How does a protein grip a surface that is both oily and charged? Our target, the cold shock protein CspA from Alphaproteobacteria, presents aromatic rings on its strands, bordered by lysines and polar loops. A binder must cover the rings without stranding the polar groups beside them.

Target: MAAGTVKWFNAQKGFGFIQPEDGSADAFVHISAVEQAGQQTLSEGQAVTYDLERGRNGKSSAVNLKIG

Starting binder, a nanobody: EVQLVESGGGLVQPGGSLRLSCAASGFTFSDYIMAWFRQAPGKEREGVSGILLAYDVPYYADSVKGRFTISSDNAKNTVYLQMNSLRPEDTAVYYCARNKEYSNYNPFREYFFYWGKGTLVTVSS

In silico complex, binder last:
């Protein structure tokens, strides 16, 4: 489980990035994960916790989001 | 040097389909955003669709959602735009573009620095 702050998110385009609090590389977040957390969007600066799921191409995405 | 070459444009009837290709060279096809823009005669250039290459995640303008599909083939350094259910208002020169730097930057504050020469799509009876 990781924690971070929403760097930016665009609900119309359906994605954004989270800045991890430990200073590691930005975590990609797709709107499907936001919707599964019961939200329609995320706001810049919003605190979140999440898990990292490694996708194809070796890139990681934020899943199992919790706000706060 | 970064080069983007569009192909696949042509004349098509309303309701028809075309597939555009953008062959890219001069950079590693991974951490960038690539996008399609279009410009109709007498109108401002507008965004159509883009893709975050590193994550294979597309986005679309509202006017084309459900009709157009963007995709990439990283092994061929090529981005595609499948255009279905074409309408006369889709008539335009279509341009492939790449953002200037790292793809994690906000694409809505980012501008596209590298551009192809364009390929003409005409939707007409």
């Amino acid at each position: 489980m990781a924690a971070g702050t929403v760097k930016w998110f665009n609900a119309q385009k359906g994605f954004g990035f989270i800045q991890p609090e430990d200073g590691s590389a930005d975590a990609f977040v797709h709107i499907s994960a936001v919707e599964q957390a019961g939200q329609q969007t995320l706001s810049e600066g919003q605190a979140v916790t999440y898990d990292l799921e490694r996708g194809r191409n070796g890139k990681s995405s934020a899943v199992n989001l919790k706000i706060g | 040097e970064v080069q983007l070459v569009e192909s696949g444009g042509g004349l098509v009837q309303p309701g028809g389909s075309l597939r555009l290709s953008c062959a890219a060279s001069g950079f590693t096809f991974s951490d960038y955003i690539m996008a399609w823009f279009r410009q109709a005669p007498g109108k401002e250039r507008e965004g159509v669709s883009g893709i975050l290459l590193a994550y294979d995640v597309p986005y679309y303008a509202d006017s084309v959602k459900g009709r157009f599909t963007i995709s990439s083939d990283n092994a061929k350094n090529t981005v595609y735009l499948q255009m279905n259910s074409l309408r006369p208002e889709d008539t335009a020169v279509y341009y492939c573009a790449r953002n200037k730097e790292y793809s994690n930057y906000n694409p809505f504050r980012e501008y596209f620095f590298y551009w192809g020469k364009g390929t003409l799509v005409t939707v007409s009876s």

The structures here are modelled, so read every effect on binding as a prediction, not a measurement. Numbering is sequential along each chain, with no antibody scheme. Each mutant is compared with the parent sequence, the best design up to that point.

## Mutant 1

Problem. The binder's Asp56, in CDR2, forms a salt bridge with target Arg56. Its Phe108, in CDR3, lies against target Trp8, Asn10 and Lys13. Does the modelled binder attach better after D56Y+F108M?

Solution. No, it is predicted to attach about as before, and the parent sequence stays. Neither new residue keeps a steady contact, and binder Asn104 loses its backbone hydrogen bond to target Trp8. A new salt bridge from binder Glu110 to target Lys13 may compensate.

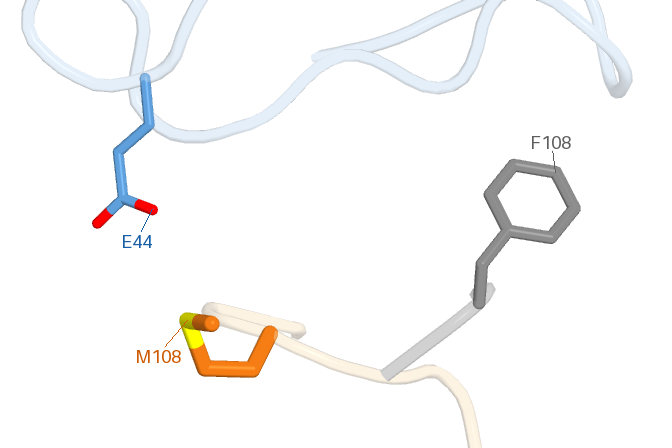
F108M near target Glu44, with the old binder laid onto the new pose; in close-ups, old side chains are gray, new ones orange and target residues blue. The close-ups each come from a single predicted structure, whose polar contacts are dashed; the text counts only contacts that most of the models share.

## Mutant 2

Problem. Binder Asp56 pairs with target Arg56, while the backbone of Asn104, in CDR3, hydrogen-bonds to target Trp8. Does D56G+N104R enhance binding?

Solution. No, it reduces predicted binding, and no reliable pose emerges. The previous mutant tolerated losing Asp56, so glycine's flexibility or arginine's bulk and charge are likelier causes.

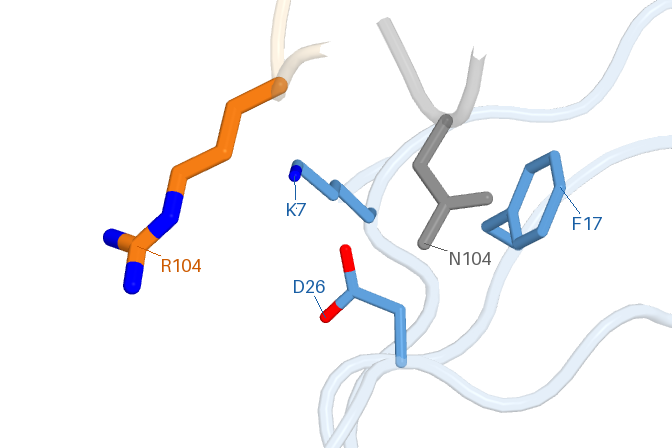
N104R laid onto the earlier design's pose, with target Lys7, Phe17 and Asp26.

## Mutant 3

Problem. In CDR3, Tyr102 has no steady partner, and Phe108 rests on target Trp8, Asn10 and Lys13. Does Y102E+F108E strengthen binding?

Solution. Yes, it strengthens predicted binding, and this becomes the parent sequence. Glu108 hydrogen-bonds to target Asn10, while Glu102 stays unengaged. The backbone of binder Tyr60 gains a bond to target Gln12, and that of Asn104 loses its bond to Trp8. Acidic groups may suit this lysine-bordered site, though neither substitution can take sole credit.

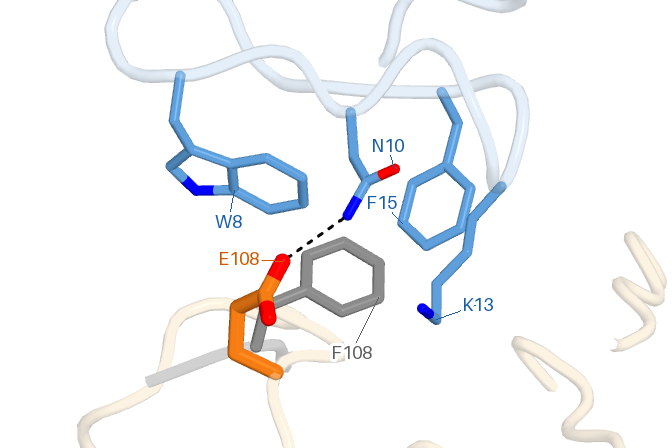
F108E with target Trp8, Asn10, Lys13 and Phe15.

## Mutant 4

Problem. In CDR2, Ala54 grazes target Lys59, and Tyr55 packs against target Phe17, Phe28 and Lys59. Could A54V+Y55I give a tighter hold?

Solution. No, the predicted hold is far looser, with no trustworthy pose. Both new side chains branch close to the backbone, which may crowd the loop, and isoleucine lacks tyrosine's broad, flat face.

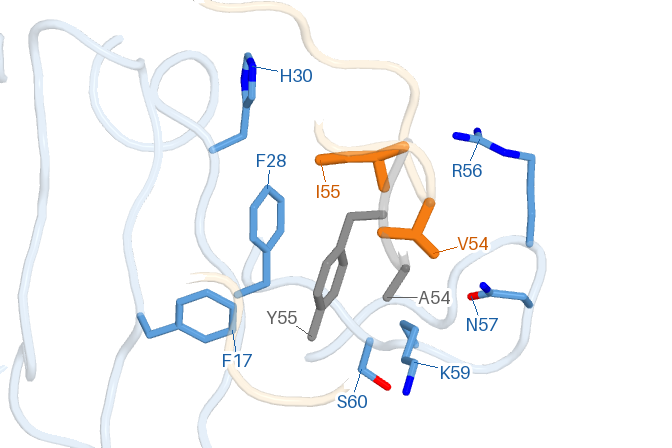
A54V+Y55I with target residues including Phe17, Phe28 and Lys59.

## Mutant 5

Problem. In CDR3, Lys100 makes no lasting contact, and Tyr105 sits on target Phe17. Is the effect of K100R+Y105K on affinity positive, negative or null?

Solution. Essentially null in the prediction, so the parent sequence stands. Arg100 finds no partner, and Lys105 only brushes target Trp8. Neighbors appear to make up the loss: binder Asn104 covers Phe17 and regains its backbone bond to Trp8, while Glu108 forms a salt bridge with target Lys13.

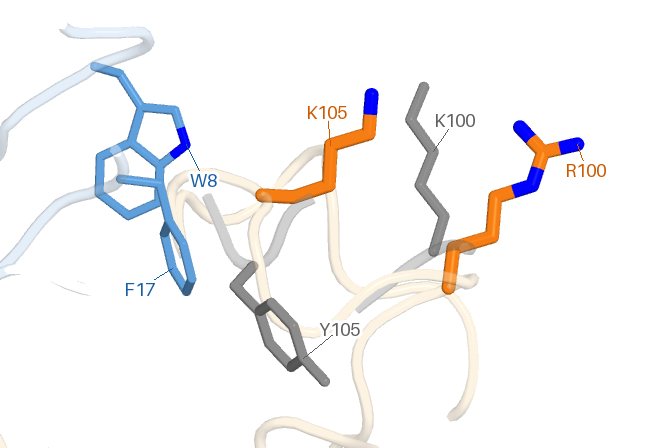
K100R+Y105K with target Trp8 and Phe17.

## Mutant 6

Problem. The binder's Val57, in CDR2, touches target Phe28 and His30. Does the binder attach better after V57F?

Solution. Yes, it is predicted to attach better, and we carry V57F forward. Phe57 keeps those contacts and reaches target Phe15, probably because a ring fits this aromatic patch well. Elsewhere, binder Leu52 gains target Phe17, Asp31 forms a salt bridge with target Lys59, and Asp62 hydrogen-bonds to target Gln12.

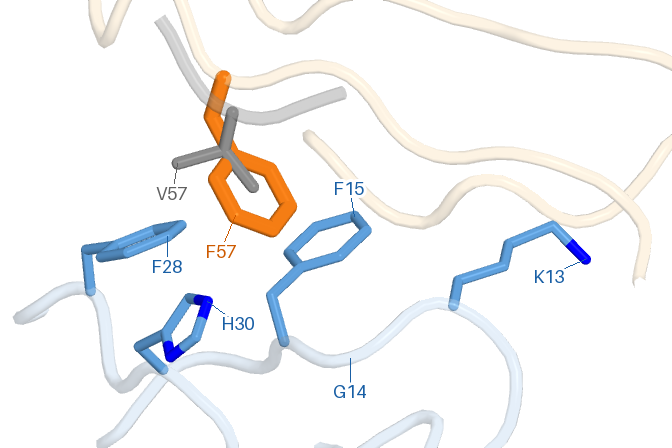
V57F with target residues including Phe15, Phe28 and His30.

## Mutant 7

Problem. In CDR3, Asn106 leans on target Trp8, while Phe113 has no steady contact. Does N106R+F113H enhance binding?

Solution. No, predicted binding is about the same, and we keep the parent sequence. Arg106 still lies on Trp8, suggesting room for a longer side chain. His113 stays unengaged, and binder Tyr60 loses its backbone bond to target Gln12.

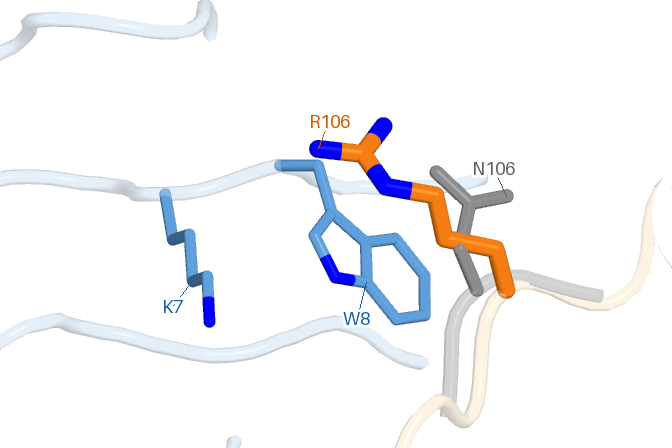
N106R with target Lys7 and Trp8.

## Mutant 8

Problem. Neither Ile33, in CDR1, nor Phe113, in CDR3, steadily touches the target. Does I33T+F113H strengthen binding?

Solution. Yes, computed binding is stronger, and both substitutions enter the parent sequence. Neither new residue engages the target, although binder Pro107 now packs against target Asn10. The contacts hardly explain the gain; the loops may settle differently.

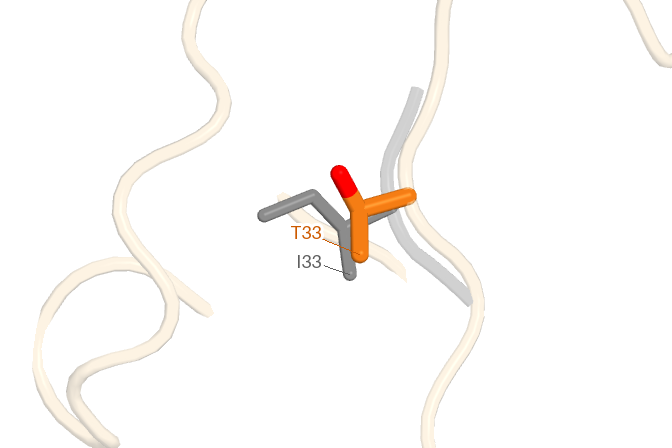
I33T, with no target residue near enough to draw.

## Mutant 9

Problem. Asp31, in CDR1, pairs with target Lys59. In CDR2, Leu52 covers target Phe15, Phe17 and Phe28, and Tyr55 meets Phe17, Phe28 and Lys59. Could D31E+L52I+Y55M give a tighter hold?

Solution. No, the predicted hold is looser. Glu31 loses the salt bridge, Ile52 retains only Phe15, and Met55 only Phe28. Binder Ala54 also loses its backbone bond to target Asn57, and Tyr105 leaves target Trp8. Poorer coverage of the rings is a likely cause, though the substitutions cannot be separated here.

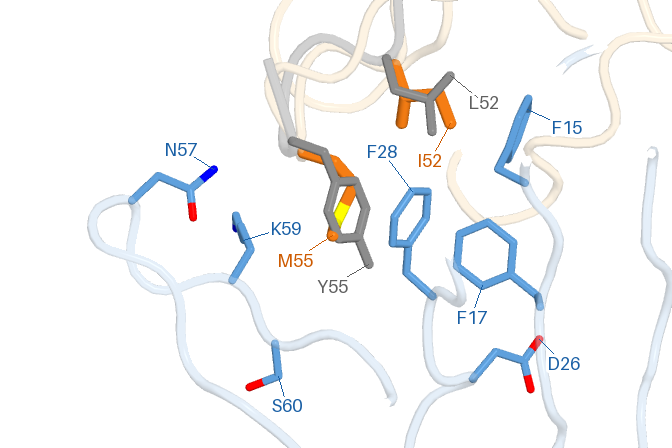
L52I+Y55M with target residues including Phe15, Phe17, Phe28 and Lys59.

## Mutant 10

Problem. Binder Leu52 covers the target's phenylalanine cluster, Tyr59 in CDR2 packs against target Lys13 and Phe15, and Glu108 bonds to target Asn10. Is the effect of L52Y+Y59W+E108V on affinity positive, negative or null?

Solution. Strongly negative in the prediction, with no credible pose. The larger rings may overfill the interface, and valine cannot supply glutamate's hydrogen bond.

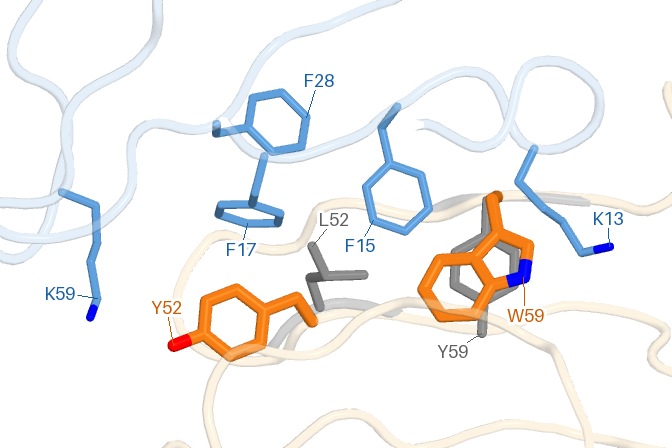
L52Y+Y59W laid onto the earlier design's pose, with target Lys13, Phe15, Phe17, Phe28 and Lys59.

## Mutant 11

Problem. Ser30, in CDR1, and Glu101 and Ser103, in CDR3, all lack steady target contacts. Does the binder attach better after S30G+E101D+S103T?

Solution. Yes, the modelled binder attaches better, giving a new parent sequence. Gly30 and Asp101 remain unengaged, but the backbone of Thr103 bonds to target Lys7, and binder Asn104 bonds to target Trp8. A better-seated CDR3 may outweigh losing the salt bridge from binder Asp31 to target Lys59 and the contact of Tyr105 with Trp8. No single substitution can be credited.

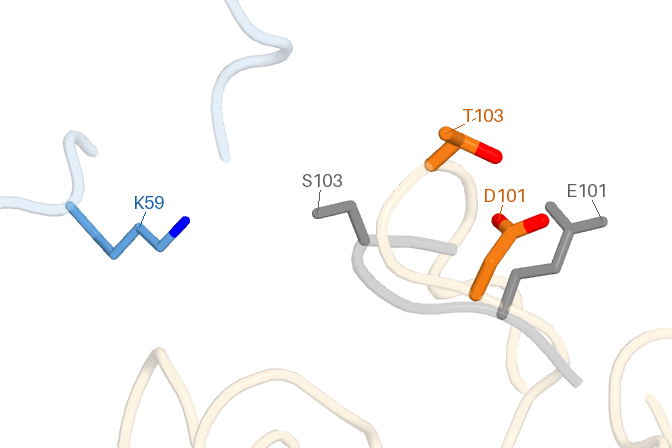
E101D+S103T with target Lys59.

## Mutant 12

Problem. In CDR3, Tyr105 rests on target Phe17 and Asn106 on target Trp8. Does Y105L+N106P enhance binding?

Solution. No, it reduces predicted binding. Pro106 keeps Trp8, but Leu105 merely skims it. Binder Thr103 loses its bond to target Lys7. Asn104 trades its bond to Trp8 for a backbone one and reaches target Phe17 and Asp26. Since an earlier mutant tolerated losing Tyr105, proline's constraint on the loop is a plausible cause.

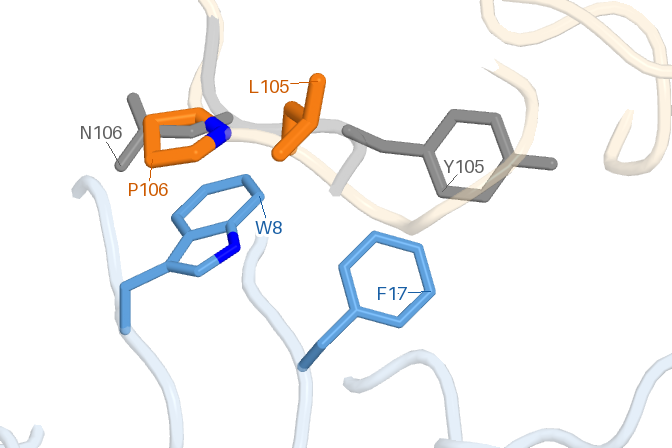
Y105L+N106P with target Trp8 and Phe17.

## Mutant 13

Problem. Binder Leu52 touches target Phe15, Phe17 and Phe28. Does L52I, on its own, strengthen binding?

Solution. No, predicted binding gets weaker. Ile52 reaches only Phe15, as in mutant 9, and binder Ala54 slips off target Lys59. Leucine and isoleucine are isomers, so shape is the likely issue: branching nearer the backbone seems to leave rings uncovered.

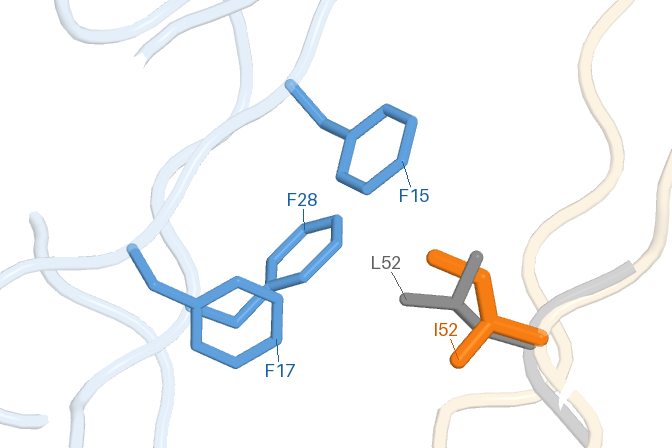
L52I with target Phe15, Phe17 and Phe28.

## Mutant 14

Problem. Binder Tyr59 lies against target Lys13 and Phe15, and Asn106 against target Trp8. Could Y59R+N106D give a tighter hold?

Solution. No, a far looser hold is predicted, without a dependable pose. Arginine would bring positive charge beside Lys13, and aspartate would put negative charge against a tryptophan ring. Either could be costly.

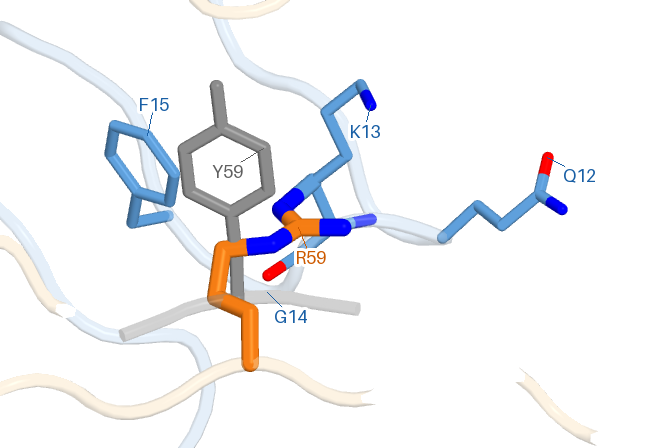
Y59R with target Gln12, Lys13, Gly14 and Phe15.

## Mutant 15

Problem. In CDR3, Thr103 bonds through its backbone to target Lys7, Asn104 bonds to target Trp8, and Asn106 packs on that ring. Is the effect of T103G+N104S+N106D on affinity positive, negative or null?

Solution. Strongly negative, as computed. Gly103 loses contact, Asp106 stays on Trp8, and Ser104 turns to target Lys7, Asp26 and Phe17. Binder Tyr105 leaves Phe17 and Asp62 stops packing on target Gln12, though Asp31 regains target Lys59 and Phe57 gains target Gly14. Glycine may loosen the loop, and N106D, shared with the previous mutant, is also suspect.

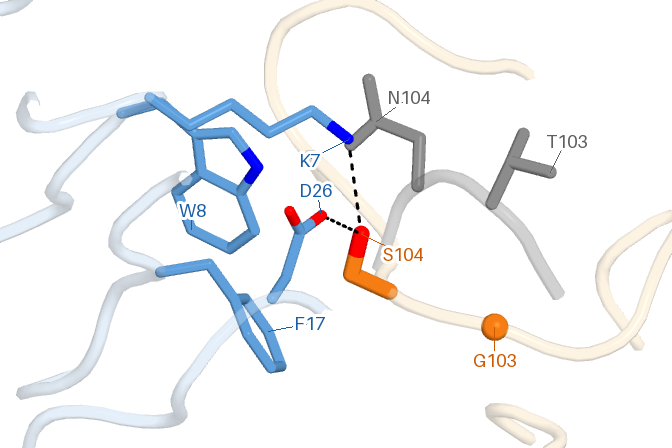
T103G+N104S with target Lys7, Trp8, Phe17 and Asp26.

## Mutant 16

Problem. Binder Tyr55 packs against target Phe17, Phe28 and Lys59. Does the binder attach better after Y55F, which removes only a hydroxyl?

Solution. No, it is predicted to attach less well. Phe55 keeps the same partners, yet binder Thr103 and Asn104 lose their bonds to target Lys7 and Trp8. The hydroxyl may help position the binder, but the local contacts do not show how.

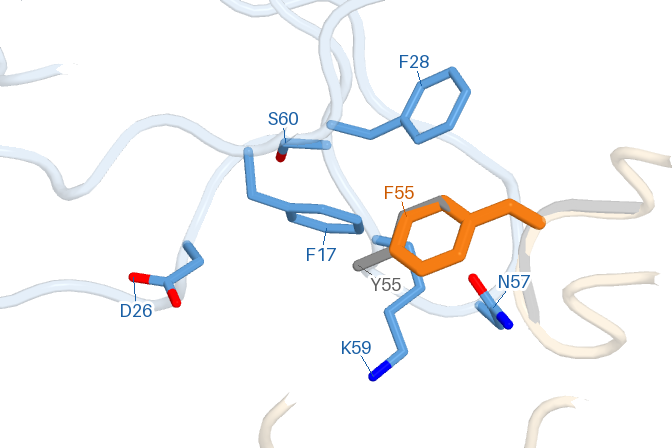
Y55F with target residues including Phe17, Phe28 and Lys59.

## Mutant 17

Problem. Binder Tyr55 meets target Phe17, Phe28 and Lys59, and Tyr59 meets target Lys13 and Phe15. Pro107, in CDR3, nestles among target Trp8, Asn10, Lys13 and Phe15. Does Y55W+Y59M+P107F enhance binding?

Solution. No, it sharply reduces predicted binding. Trp55 exchanges Lys59 for a bond to the backbone of target Ser60, and Met59 keeps its partners, but Phe107 only grazes Lys13. Binder Tyr105 gains Trp8, while Leu52 loses Phe17, and Ala54 and Tyr60 lose their backbone bonds. Losing proline's compact fit is a likely contributor.

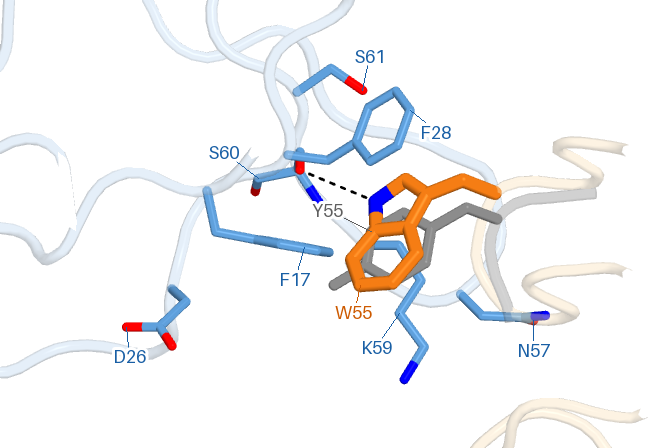
Y55W with target residues including Phe17, Phe28, Lys59 and Ser60.

## Mutant 18

Problem. Binder Phe57 packs against target Phe15, Phe28 and His30. Does F57L strengthen binding?

Solution. No, predicted binding gets much weaker. Leu57 touches the same residues, but binder Leu52 loses target Phe17, and Thr103 and Asn104 lose their bonds to target Lys7 and Trp8. Since phenylalanine also outperforms valine here, its flat ring probably seats the binder in a way these aliphatic groups cannot.

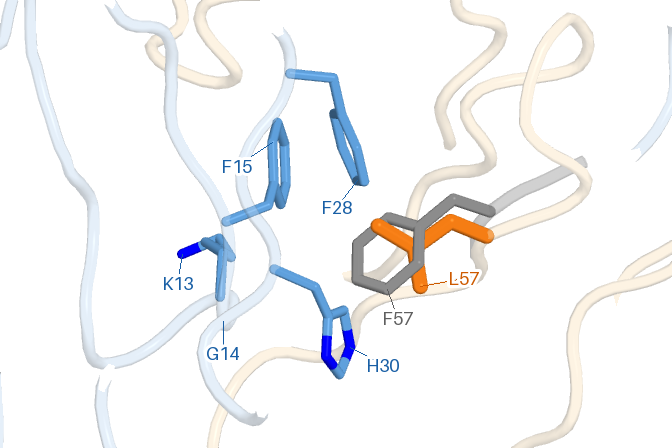
F57L with target residues including Phe15, Phe28 and His30.

## What this target wants

The best design is mutant 11, carrying S30G+I33T+V57F+E101D+Y102E+S103T+F108E+F113H. Its predicted binding is far better than that of the starting design, with moderate confidence in the modelled interface.

Final binder: EVQLVESGGGLVQPGGSLRLSCAASGFTFGDYTMAWFRQAPGKEREGVSGILLAYDFPYYADSVKGRFTISSDNAKNTVYLQMNSLRPEDTAVYYCARNKDETNYNPEREYFHYWGKGTLVTVSS

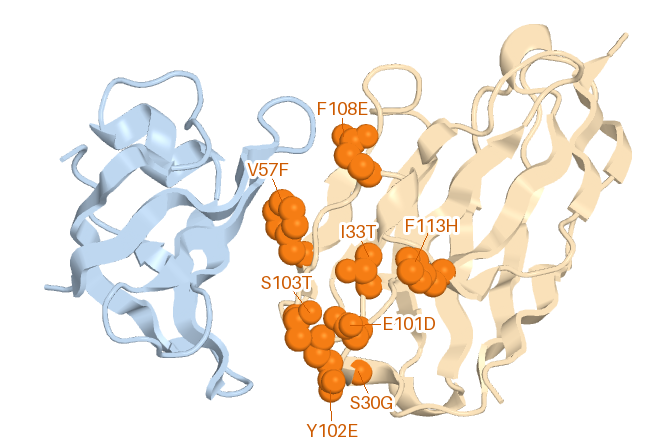
The final complex, with the target pale blue, the binder pale orange and side chains that differ from the start as orange spheres.

The predictions favor a closely fitted CDR2 over the target's Phe15, Phe17 and Phe28: leucine at binder position 52, tyrosine with its hydroxyl at 55, and phenylalanine at 57. Single substitutions support each of these. Tyr59 and compact Pro107 also appear worth keeping against target Lys13 and Phe15, although they were changed only in combinations.

Around the rings, the models favor polar partners: binder Thr103 for target Lys7, Asn104 for Trp8, Glu108 for Asn10, and framework Tyr60, Asp62 and Lys65 for Gln12. The salt bridges from binder Asp31 and Asp56 appear dispensable.

The predictions argue against isoleucine at binder position 52, replacing Tyr55, and an aliphatic side chain at 57. With less certainty, they disfavor disturbing Tyr59 or Pro107, and aspartate or proline at 106. Touching the same residues is not enough here: the favored side chains are those that also let the rest of the interface stay in place.